The target is a CENP-V/GFA domain-containing protein, or possibly one domain of it: MFRLVQARRKIVIKGSCYCGAVRFELLNKPSMMGTCHCSRCRKAGASTIVFVKQADLRWVQGRENVTLFQPEAPYKYGRCFCMTCGTSLGEILSQEDSFPIAANALDEDIGLKVQFHEHVAEKPDWYEICDEAPQSEVHPEQA

The starting design is a 94-residue minibinder: QVESLISEAKELLAKFKKNNYDDDDSKKDYEQFKNLAQKAKEFLADDLPPEIKEVADAIIDLIENSGSLNSRQARWLIMMFRYLIQLLEKIAKQ

This is the structural model for those sequences.
């Protein structure tokens, strides 16, 4: 009975920063993975992201060690990182129902590949996209 | 036929790109995106490629588990749907 209950635990995907001060878990596998090539994502070191539901995020330790950089208008999406080691965590402190986190913060291979690229017009020439996933240059509505 | 599904999907995508992401018409369009993703899974049933299943499931999940999509989430839906169309087109050419 108790062994069976333990063996039937929900899927748990571990995430952490480099130094280990920040640790979290995802209760379900993310289903979306994309790469944003804009300069802000590149400078943050969090270009490749996974889409996380708020209900799936569980803090294990070190939430207080996460620094939020809140950009000035017109930008609205904050970016998080570990204050000790600088590991990018994406928007892990978001209050939205779902939000992107840095794929590099996951400790496990979740079996996803990059499914789309955004802001490819800002991609530096030294970076080569080698997959066939769809690419968006800029927001279509701005043309 | 898969070609008919592709045509229907492209029409929906073109219609959606002309609308604002945040209005009530967008919510009706989200249901159509979900329905087309479900049709793709059902049409390919026994020969459903894993990547098509994965993308279709992600589209369905995004729509079913969100109360409303903000503009960034709507862009992600669009990009995932474009990927679904691309995958279906590869099957149509086989």
């Amino acid at each position: 009975m108790f062994r069976l209950v333990q063996a039937r635990r929900k899927i748990v995907i571990k995430g952490s920063c480099y130094c280990g001060a920040v640790r979290f878990e995802l209760l379900n596998k993310p289903s979306m993975m994309g790469t944003c090539h804009c300069s802000r994502c590149r400078k943050a070191g969090a270009s490749t992201i996974v889409f996380v539901k708020q209900a799936d995020l569980r803090w294990v330790q070190g939430r207080e060690n996460v620094t939020l950089f809140q950009p000035e208008a017109p930008y609205k999406y904050g970016r998080c990182f570990c204050m000790t080691c600088g590991t990018s965590l994406g928007e892990i402190l978001s209050q939205e129902d779902s939000f992107p986190i840095a794929a590099n913060a996951l400790d496990e291979d979740i079996g996803l590949k990059v499914q789309f690229h955004e802001h490819v017009a800002e991609k530096p020439d030294w970076y080569e996209i080698c997959d066939e996933a769809p690419q968006s240059e800029v927001h279509p509505e701005q043309a | 036929q898969v070609e008919s599904l592709i045509s229907e999907a492209k029409e929906l995508l073109a219609k959606f790109k002309k609308n604002n992401y945040d209005d009530d018409d967008s919510k009706k369009d989200y249901e159509q995106f979900k329905n087309l993703a479900q049709k793709a899974k059902e049409f390919l049933a026994d020969d459903l490629p894993p990547e098509i299943k994965e993308v279709a499931d992600a589209i369905i999940d995004l729509i079913e588990n969100s109360g409303s999509l903000n503009s960034r989430q709507a862009r992600w839906l669009i990009m995932m749907f474009r990927y679904l169309i691309q995958l279906l087109e590869k099957i149509a050419k086989q």

The binder lays its third and fourth helices across the target's strands and neighbouring loops. Its Trp76 sits on a nonpolar patch formed by target Met32, Ile49, Phe51, Pro100 and Phe116. Around that patch, the target offers charged partners, including Lys29, Lys53, Glu91, Glu118 and Glu132.

All the structures and binding outcomes here are computed predictions, and none is a measurement. Each variant is built on and compared with the best design so far, called the template. Residues belong to the binder unless marked as the target's.

## Variant 1: two tyrosines

Does the binder bind the target better with tyrosine 21 to aspartate and tyrosine 30 to leucine?

Result: No, predicted binding is about the same. Position 21 lies in a loop and position 30 in helix 2, and neither touches the target consistently before or after, which probably explains the indifference. The starting design remains the template.

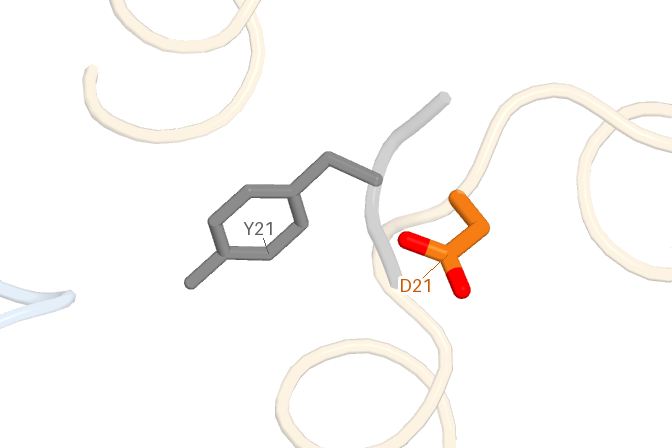
Tyrosine 21 (old, gray) to aspartate (new, orange), with the old binder overlaid on the new pose and no target residue, otherwise blue, near enough to draw. The close-ups each come from a single predicted structure, whose polar contacts are dashed; a bond that most other predictions lack is treated as absent in the text.

## Variant 2: positions 72 and 83

Is the variant with arginine 72 to methionine and tyrosine 83 to alanine better, worse or the same as the template?

Result: Worse, by prediction. On helix 4, methionine still rests against target Tyr77 and Pro100 but cannot replace arginine's salt bridge to target Glu91. Alanine keeps target Pro134 while losing the tyrosine's reach to target Gln115 and Ala133. Either loss could be responsible.

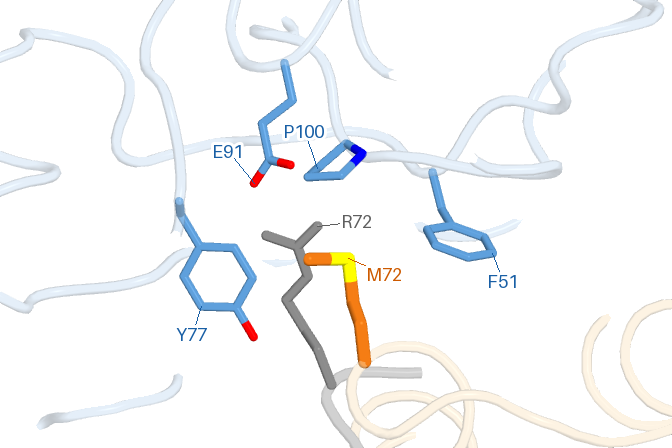
Arginine 72 to methionine, beside target Phe51, Tyr77, Glu91 and Pro100.

## Variant 3: positions 58 and 75

Do alanine 58 to phenylalanine and arginine 75 to valine make a weaker or stronger partner for the target?

Result: Much weaker, the prediction suggests. In the template, Ala58 on helix 3 nestles against target Ser31, and Arg75 on helix 4 pairs with target Glu118. The variant cannot be placed reliably, so crowding by the ring and loss of the charge pair are only possible explanations.

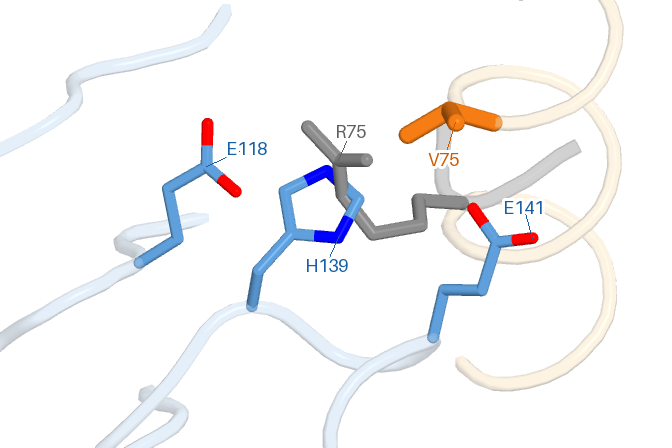
Arginine 75 to valine, with target Glu118, His139 and Glu141.

## Variant 4: positions 54 and 71

Does binding improve with glutamate 54 to aspartate and serine 71 to aspartate?

Result: Yes, predicted binding is better. On helix 3, the shorter Asp54 trades a salt bridge with target Lys29 for packing against target Leu112. On helix 4, Ser71 only grazes target Lys76, and Asp71 has no regular partner.

Hydrogen bonds also appear from Asp61 to target Ser31 and from Trp76 to target Glu118, although Met80 and Arg82 shed contacts. The binder may sit better overall, but neither mutation can be credited alone. Both enter the template.

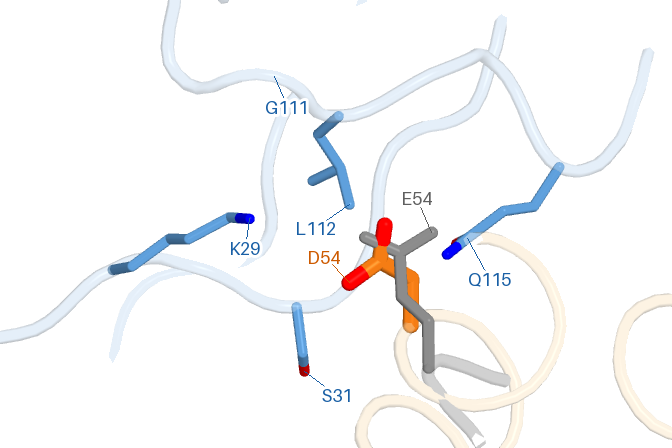
Glutamate 54 to aspartate, near target Lys29, Ser31 and Leu112.

## Variant 5: positions 83 and 90

With tyrosine 83 to phenylalanine and lysine 90 to arginine, is binding better, worse or the same?

Result: Far worse, as modelled. Both helix 4 mutations look mild: phenylalanine still lies against target Gln115, Ala133 and Pro134, and arginine preserves the salt bridge to target Glu132. The contacts do not explain the drop.

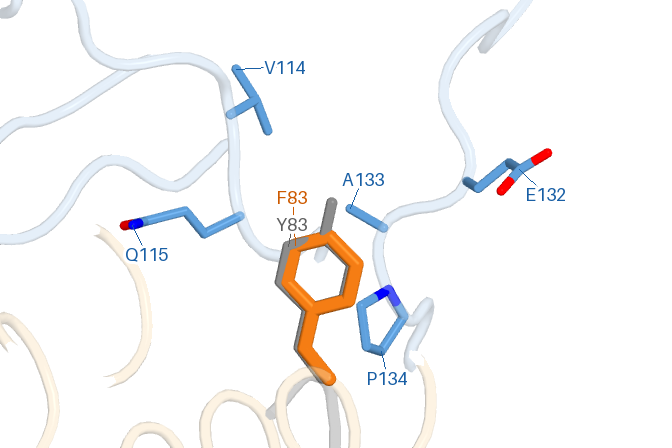
Tyrosine 83 to phenylalanine, beside target Gln115, Ala133 and Pro134.

## Variant 6: positions 66 and 72

Is the variant with serine 66 to proline and arginine 72 to glycine a weaker or stronger partner?

Result: Weaker, the prediction indicates. Loop position 66 makes no lasting contact either way. Glycine removes the side chain that lies along target Tyr77 and Pro100 and pairs with target Glu91, and Leu62 and Trp76 lose contacts too. That loss is a plausible cause, though proline and glycine can also disturb the backbone.

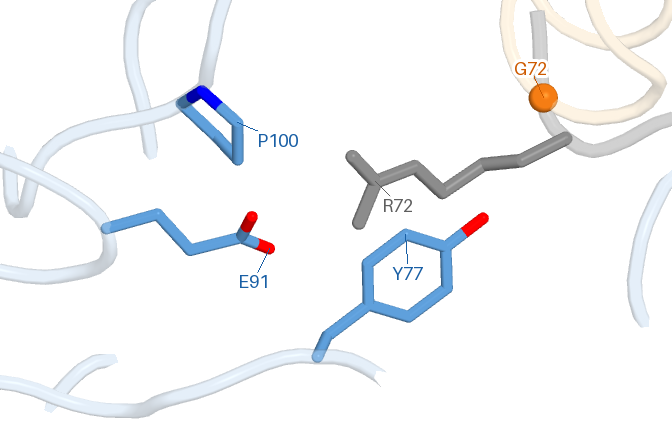
Arginine 72 to glycine, with target Tyr77, Glu91 and Pro100.

## Variant 7: positions 62 and 90

Does the binder do better with leucine 62 to tyrosine and lysine 90 to arginine?

Result: No, it is predicted to bind worse. Tyr62 on helix 3 keeps target Phe51 and adds target Met32, while Arg90 retains the bridge to target Glu132. However, Ala58 leaves target Met32 and Asp54 leaves target Leu112, so the ring may displace its helix. Arg90, now present in two setbacks, is also a suspect.

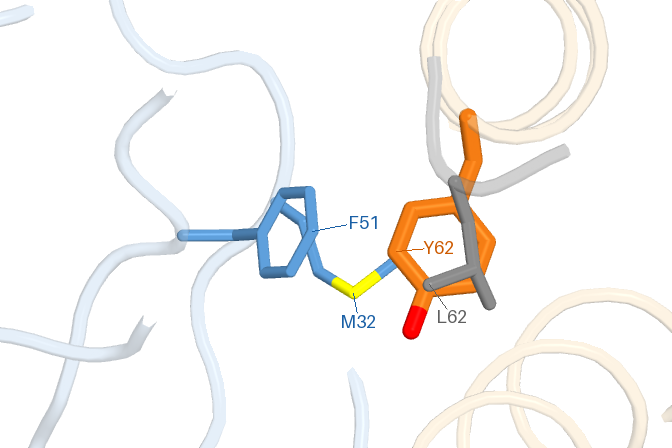
Leucine 62 to tyrosine, next to target Met32 and Phe51.

## Variant 8: positions 58 and 71

Do alanine 58 to leucine and aspartate 71 to threonine leave binding better, worse or the same?

Result: Far worse, by prediction. No trustworthy arrangement of the complex emerges. In the template, Asp71 has no consistent partner, whereas Ala58 fits against target Ser31 and Met32, so a lack of room for leucine seems the likelier cause.

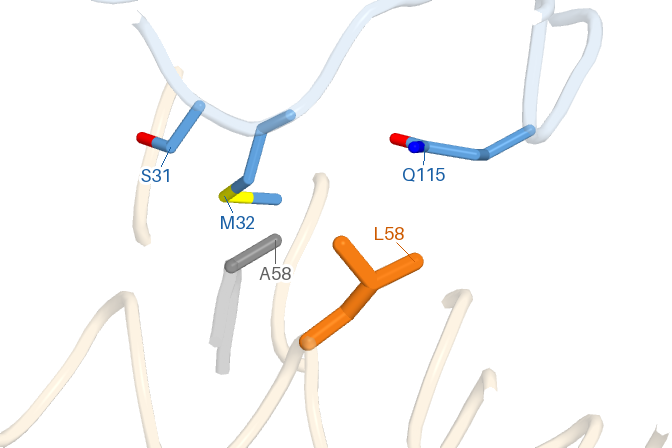
Alanine 58 to leucine, with target Ser31, Met32 and Gln115.

## Variant 9: positions 75 and 83

Is the binder a weaker or stronger partner with arginine 75 to serine and tyrosine 83 to leucine?

Result: Apparently neither, as computed. Serine replaces the salt bridge to target Glu118 with a hydrogen bond, and leucine keeps target Gln115 and Pro134 but loses target Ala133. Each may preserve enough of the old role, and a new bridge from Asp71 to target Lys76 may offset losses elsewhere. The template is unchanged.

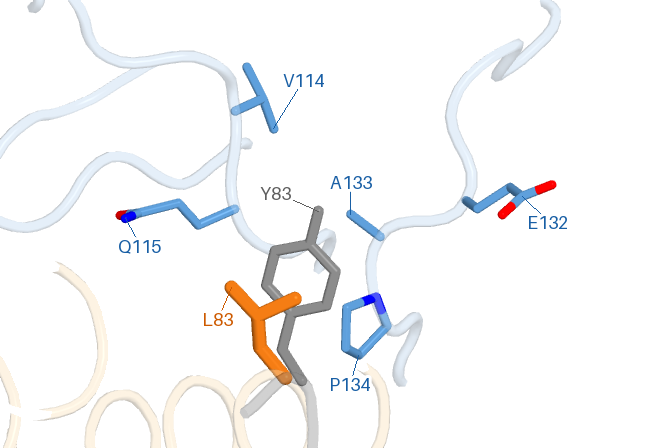
Tyrosine 83 to leucine, near target Gln115, Ala133 and Pro134.

## Variant 10: positions 62 and 86

Does binding improve with leucine 62 to valine and glutamine 86 to arginine?

Result: No, predicted binding is far worse. Valine touches target Met32 but gives up target Phe51. On helix 4, Arg86 keeps the hydrogen bond to the backbone of target Glu132 and takes over target Pro134 from Arg82. Valine's shorter reach and poorer fit to helices could matter, as could the added charge.

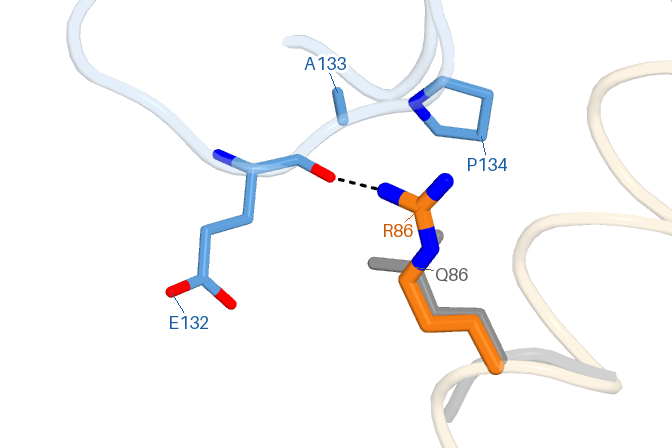
Glutamine 86 to arginine, beside target Glu132, Ala133 and Pro134.

## Variant 11: positions 54 and 82

Is the variant with aspartate 54 to tyrosine and arginine 82 to glutamate better, worse or the same?

Result: Far worse, the prediction says. The template's Asp54 meets target Leu112, and its Arg82 on helix 4 meets target Pro134. One mutation adds bulk and the other reverses a charge, but the variant's placement is too uncertain to show what either does.

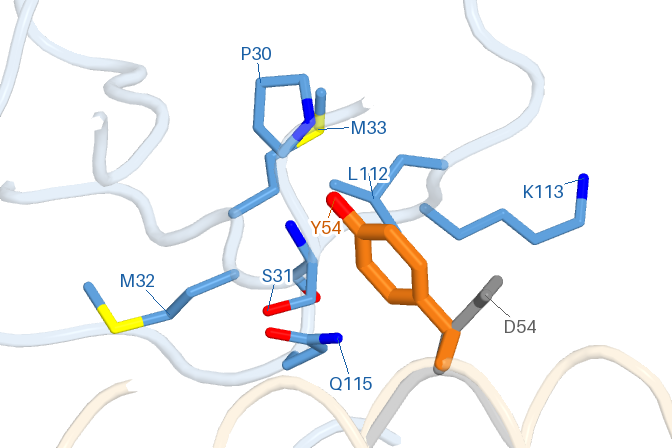
Aspartate 54 to tyrosine, overlaid on the earlier design's pose, with target Ser31, Met32, Leu112 and Gln115.

## Variant 12: positions 57 and 82

Do aspartate 57 to isoleucine and arginine 82 to isoleucine make a weaker or stronger partner?

Result: Neither, it appears from the prediction. Ile57 on helix 3 settles against target Ser31, which aspartate only brushes. Ile82 meets target Pro134 as arginine does, suggesting that this contact needs carbon surface more than positive charge. Neither mutation is carried forward.

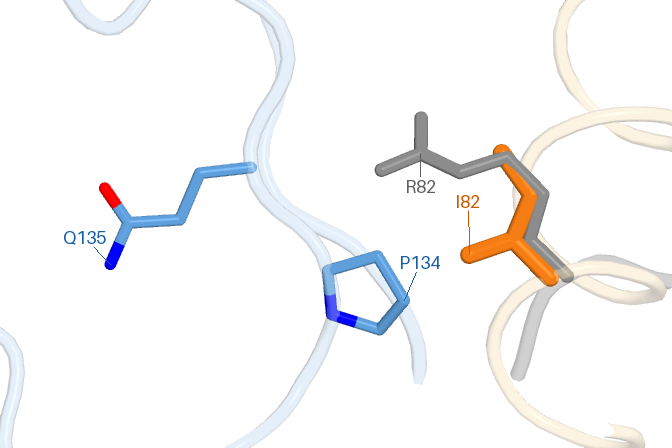
Arginine 82 to isoleucine, with target Pro134 and Gln135.

## Variant 13: positions 73 and 80

Does the binder bind better with glutamine 73 to leucine and methionine 80 to tyrosine?

Result: No, modelled binding is worse. On helix 4, Leu73 loses a faint contact with target Phe51. Tyr80 keeps target Met32 and Phe116 and adds hydrogen bonds to target Gln115 and the backbone of target Met33. Yet Ala58 loses target Met32, so the new bonds may not repay the cost of accommodating a large polar ring.

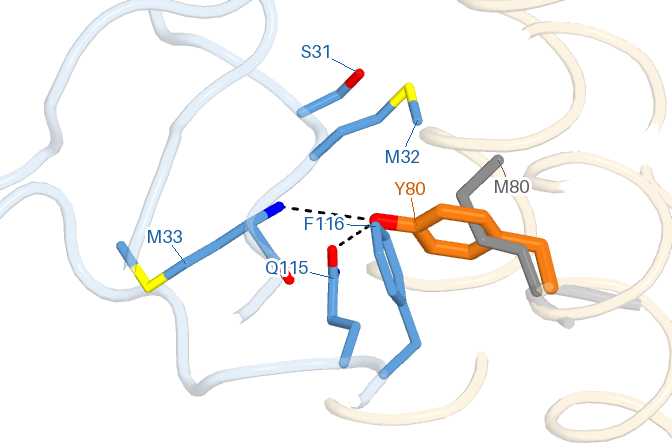
Methionine 80 to tyrosine, among target Met32, Met33, Gln115 and Phe116.

## Variant 14: positions 54 and 62

With aspartate 54 to glutamate and leucine 62 to tryptophan, is binding better, worse or the same?

Result: Worse, as computed. Glu54 recovers the salt bridge to target Lys29 while keeping target Leu112. Trp62 covers target Met32 as well as Phe51, but Trp76 loses that methionine and Asp61 loses its hydrogen bond to target Ser31. The two tryptophans may compete for one patch.

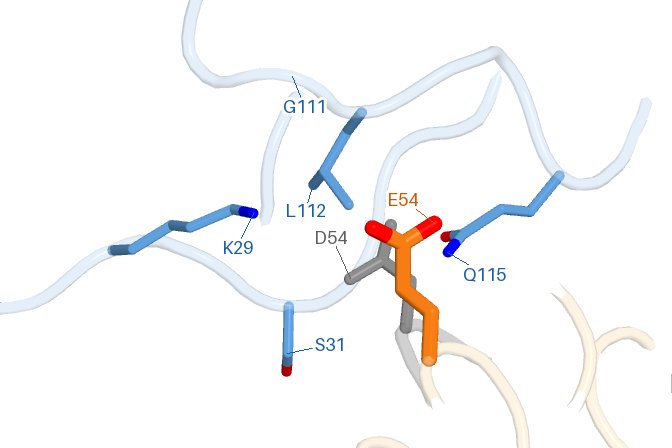
Aspartate 54 to glutamate, near target Lys29, Ser31 and Leu112.

## Variant 15: positions 57 and 58

Is the variant with aspartate 57 to threonine and alanine 58 to asparagine a weaker or stronger partner?

Result: Much weaker, by prediction. Thr57 loses a light touch on target Ser31, while Asn58 hydrogen bonds to that serine's backbone but leaves target Met32. Asp54, Asp61 and Leu62 all lose contacts, suggesting that the larger residue at 58 pushes helix 3 out of place.

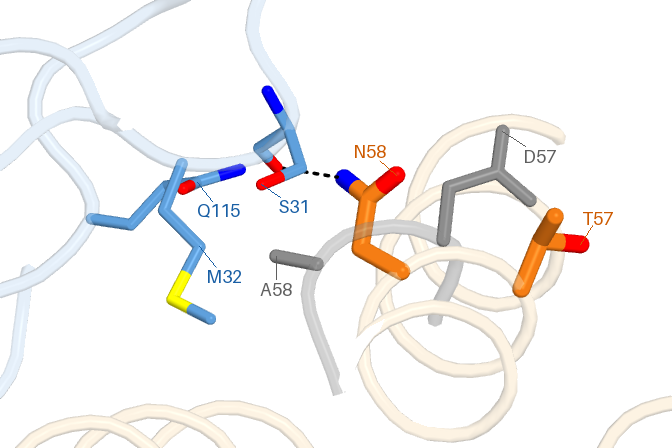
Alanine 58 to asparagine and aspartate 57 to threonine, with target Ser31, Met32 and Gln115.

## Variant 16: positions 65 and 72

Does binding improve with asparagine 65 to serine and arginine 72 to histidine?

Result: No, it is predicted to be far worse. In the loop, serine hardly reaches target Lys53, where asparagine packs. Histidine keeps target Tyr77 and Pro100 but offers target Glu91 a hydrogen bond in place of a salt bridge. Since histidine is mostly neutral, the missing charge may outweigh contacts gained elsewhere.

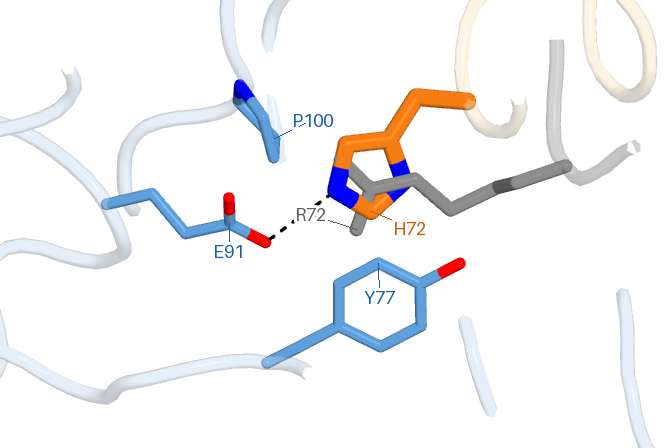
Arginine 72 to histidine, beside target Tyr77, Glu91 and Pro100.

## Variant 17: positions 54 and 73

Do aspartate 54 to tyrosine and glutamine 73 to glutamate leave binding better, worse or the same?

Result: Far worse, as modelled. Tyr54 keeps target Leu112, adds target Lys29 and Ser31, and hydrogen bonds to the backbone of target Pro30. Glu73 rests on target Phe51 and hydrogen bonds to target Ser98. These gains leave the drop unexplained, though tyrosine at 54 now accompanies two large setbacks.

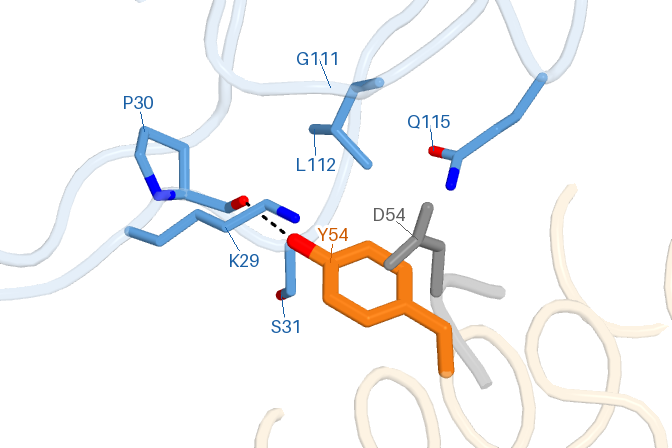
Aspartate 54 to tyrosine, among target Lys29, Pro30, Ser31 and Leu112.

## Variant 18: positions 77 and 80

Do leucine 77 to isoleucine and methionine 80 to valine make a weaker or stronger partner?

Result: Stronger, the prediction suggests. Position 77 on helix 4 has no persistent target contact in either form. Valine keeps target Phe116 but releases target Met32, which Leu62 now touches. Trp76 gains target Ile49, and a backbone hydrogen bond joins Asp57 to target Ser31.

A compact residue at 80 may let its neighbours settle closer, although Ile77 could contribute from within the binder. Both mutations join the template.

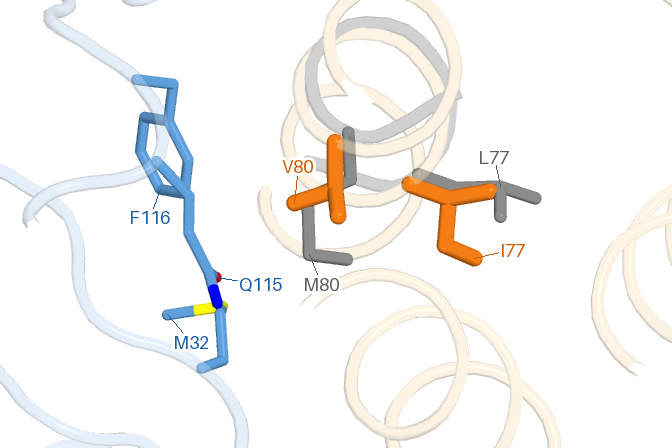
Methionine 80 to valine and leucine 77 to isoleucine, with target Met32, Gln115 and Phe116.

## Variant 19: positions 70 and 72

Does the binder bind better with asparagine 70 to serine and arginine 72 to methionine?

Result: No, predicted binding is far worse. Ser70 in the loop loses a glancing contact with target Tyr77. Met72 keeps that tyrosine but loses both target Pro100 and the salt bridge to target Glu91, probably the more serious change. The template stands.

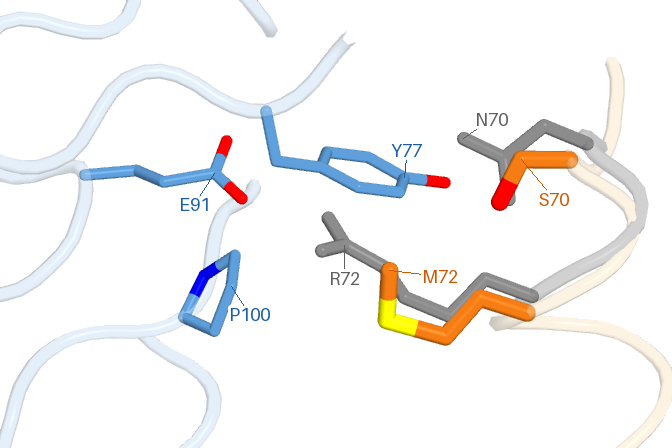
Arginine 72 to methionine and asparagine 70 to serine, near target Tyr77, Glu91 and Pro100.

## The best design

Variant 18 is the best overall, and is predicted to bind far better than the start. It carries glutamate 54 to aspartate, serine 71 to aspartate, leucine 77 to isoleucine and methionine 80 to valine. In its confidently modelled interface, Asp54 both touches target Leu112 and forms a salt bridge with target Lys29.

Its sequence is: QVESLISEAKELLAKFKKNNYDDDDSKKDYEQFKNLAQKAKEFLADDLPPEIKDVADAIIDLIENSGSLNDRQARWIIMVFRYLIQLLEKIAKQ

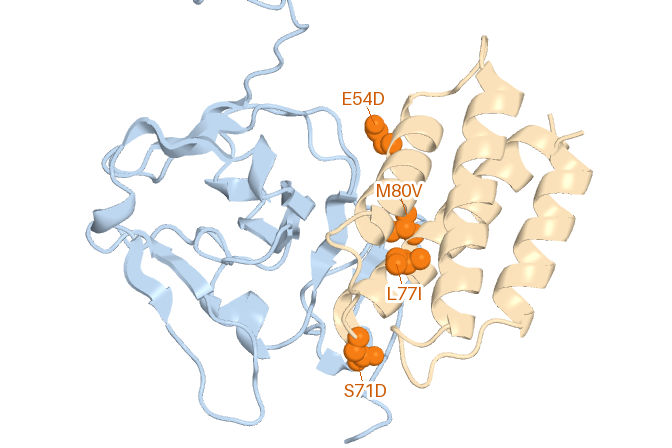
The whole final complex, with the target pale blue, the binder pale orange and side chains that differ from the start as orange spheres.

## What this target wants

Because the mutations come in pairs, preferences at single positions are inferences. The predictions favor a nonpolar centre, with Trp76 on the target's strands, Met79 and a compact Val80 against target Phe116, and a medium-sized Leu62 on target Met32 and Phe51. Trp76 and Met79 are never varied, so their case rests on contacts alone.

The most consistent preferences are a small alanine at 58, close against target Ser31 and Met32, and arginine at 72, which combines packing with a positive charge for target Glu91. Around the rim, Asp54 and Asp61 answer target lysines, while Arg75 and Lys90 answer target glutamates. There appears to be latitude for serine at 75, and for isoleucine at 82 or leucine at 83 against target Pro134.

The predictions argue against enlarging Ala58, replacing Arg72, exchanging Leu62 for valine or an aromatic, and placing tyrosine at 54. Tyrosine at 80 and arginine at 90 also warrant caution. Above all, they favor side chains that let both helices sit well together, since extra contacts at one position often come with weaker predicted binding.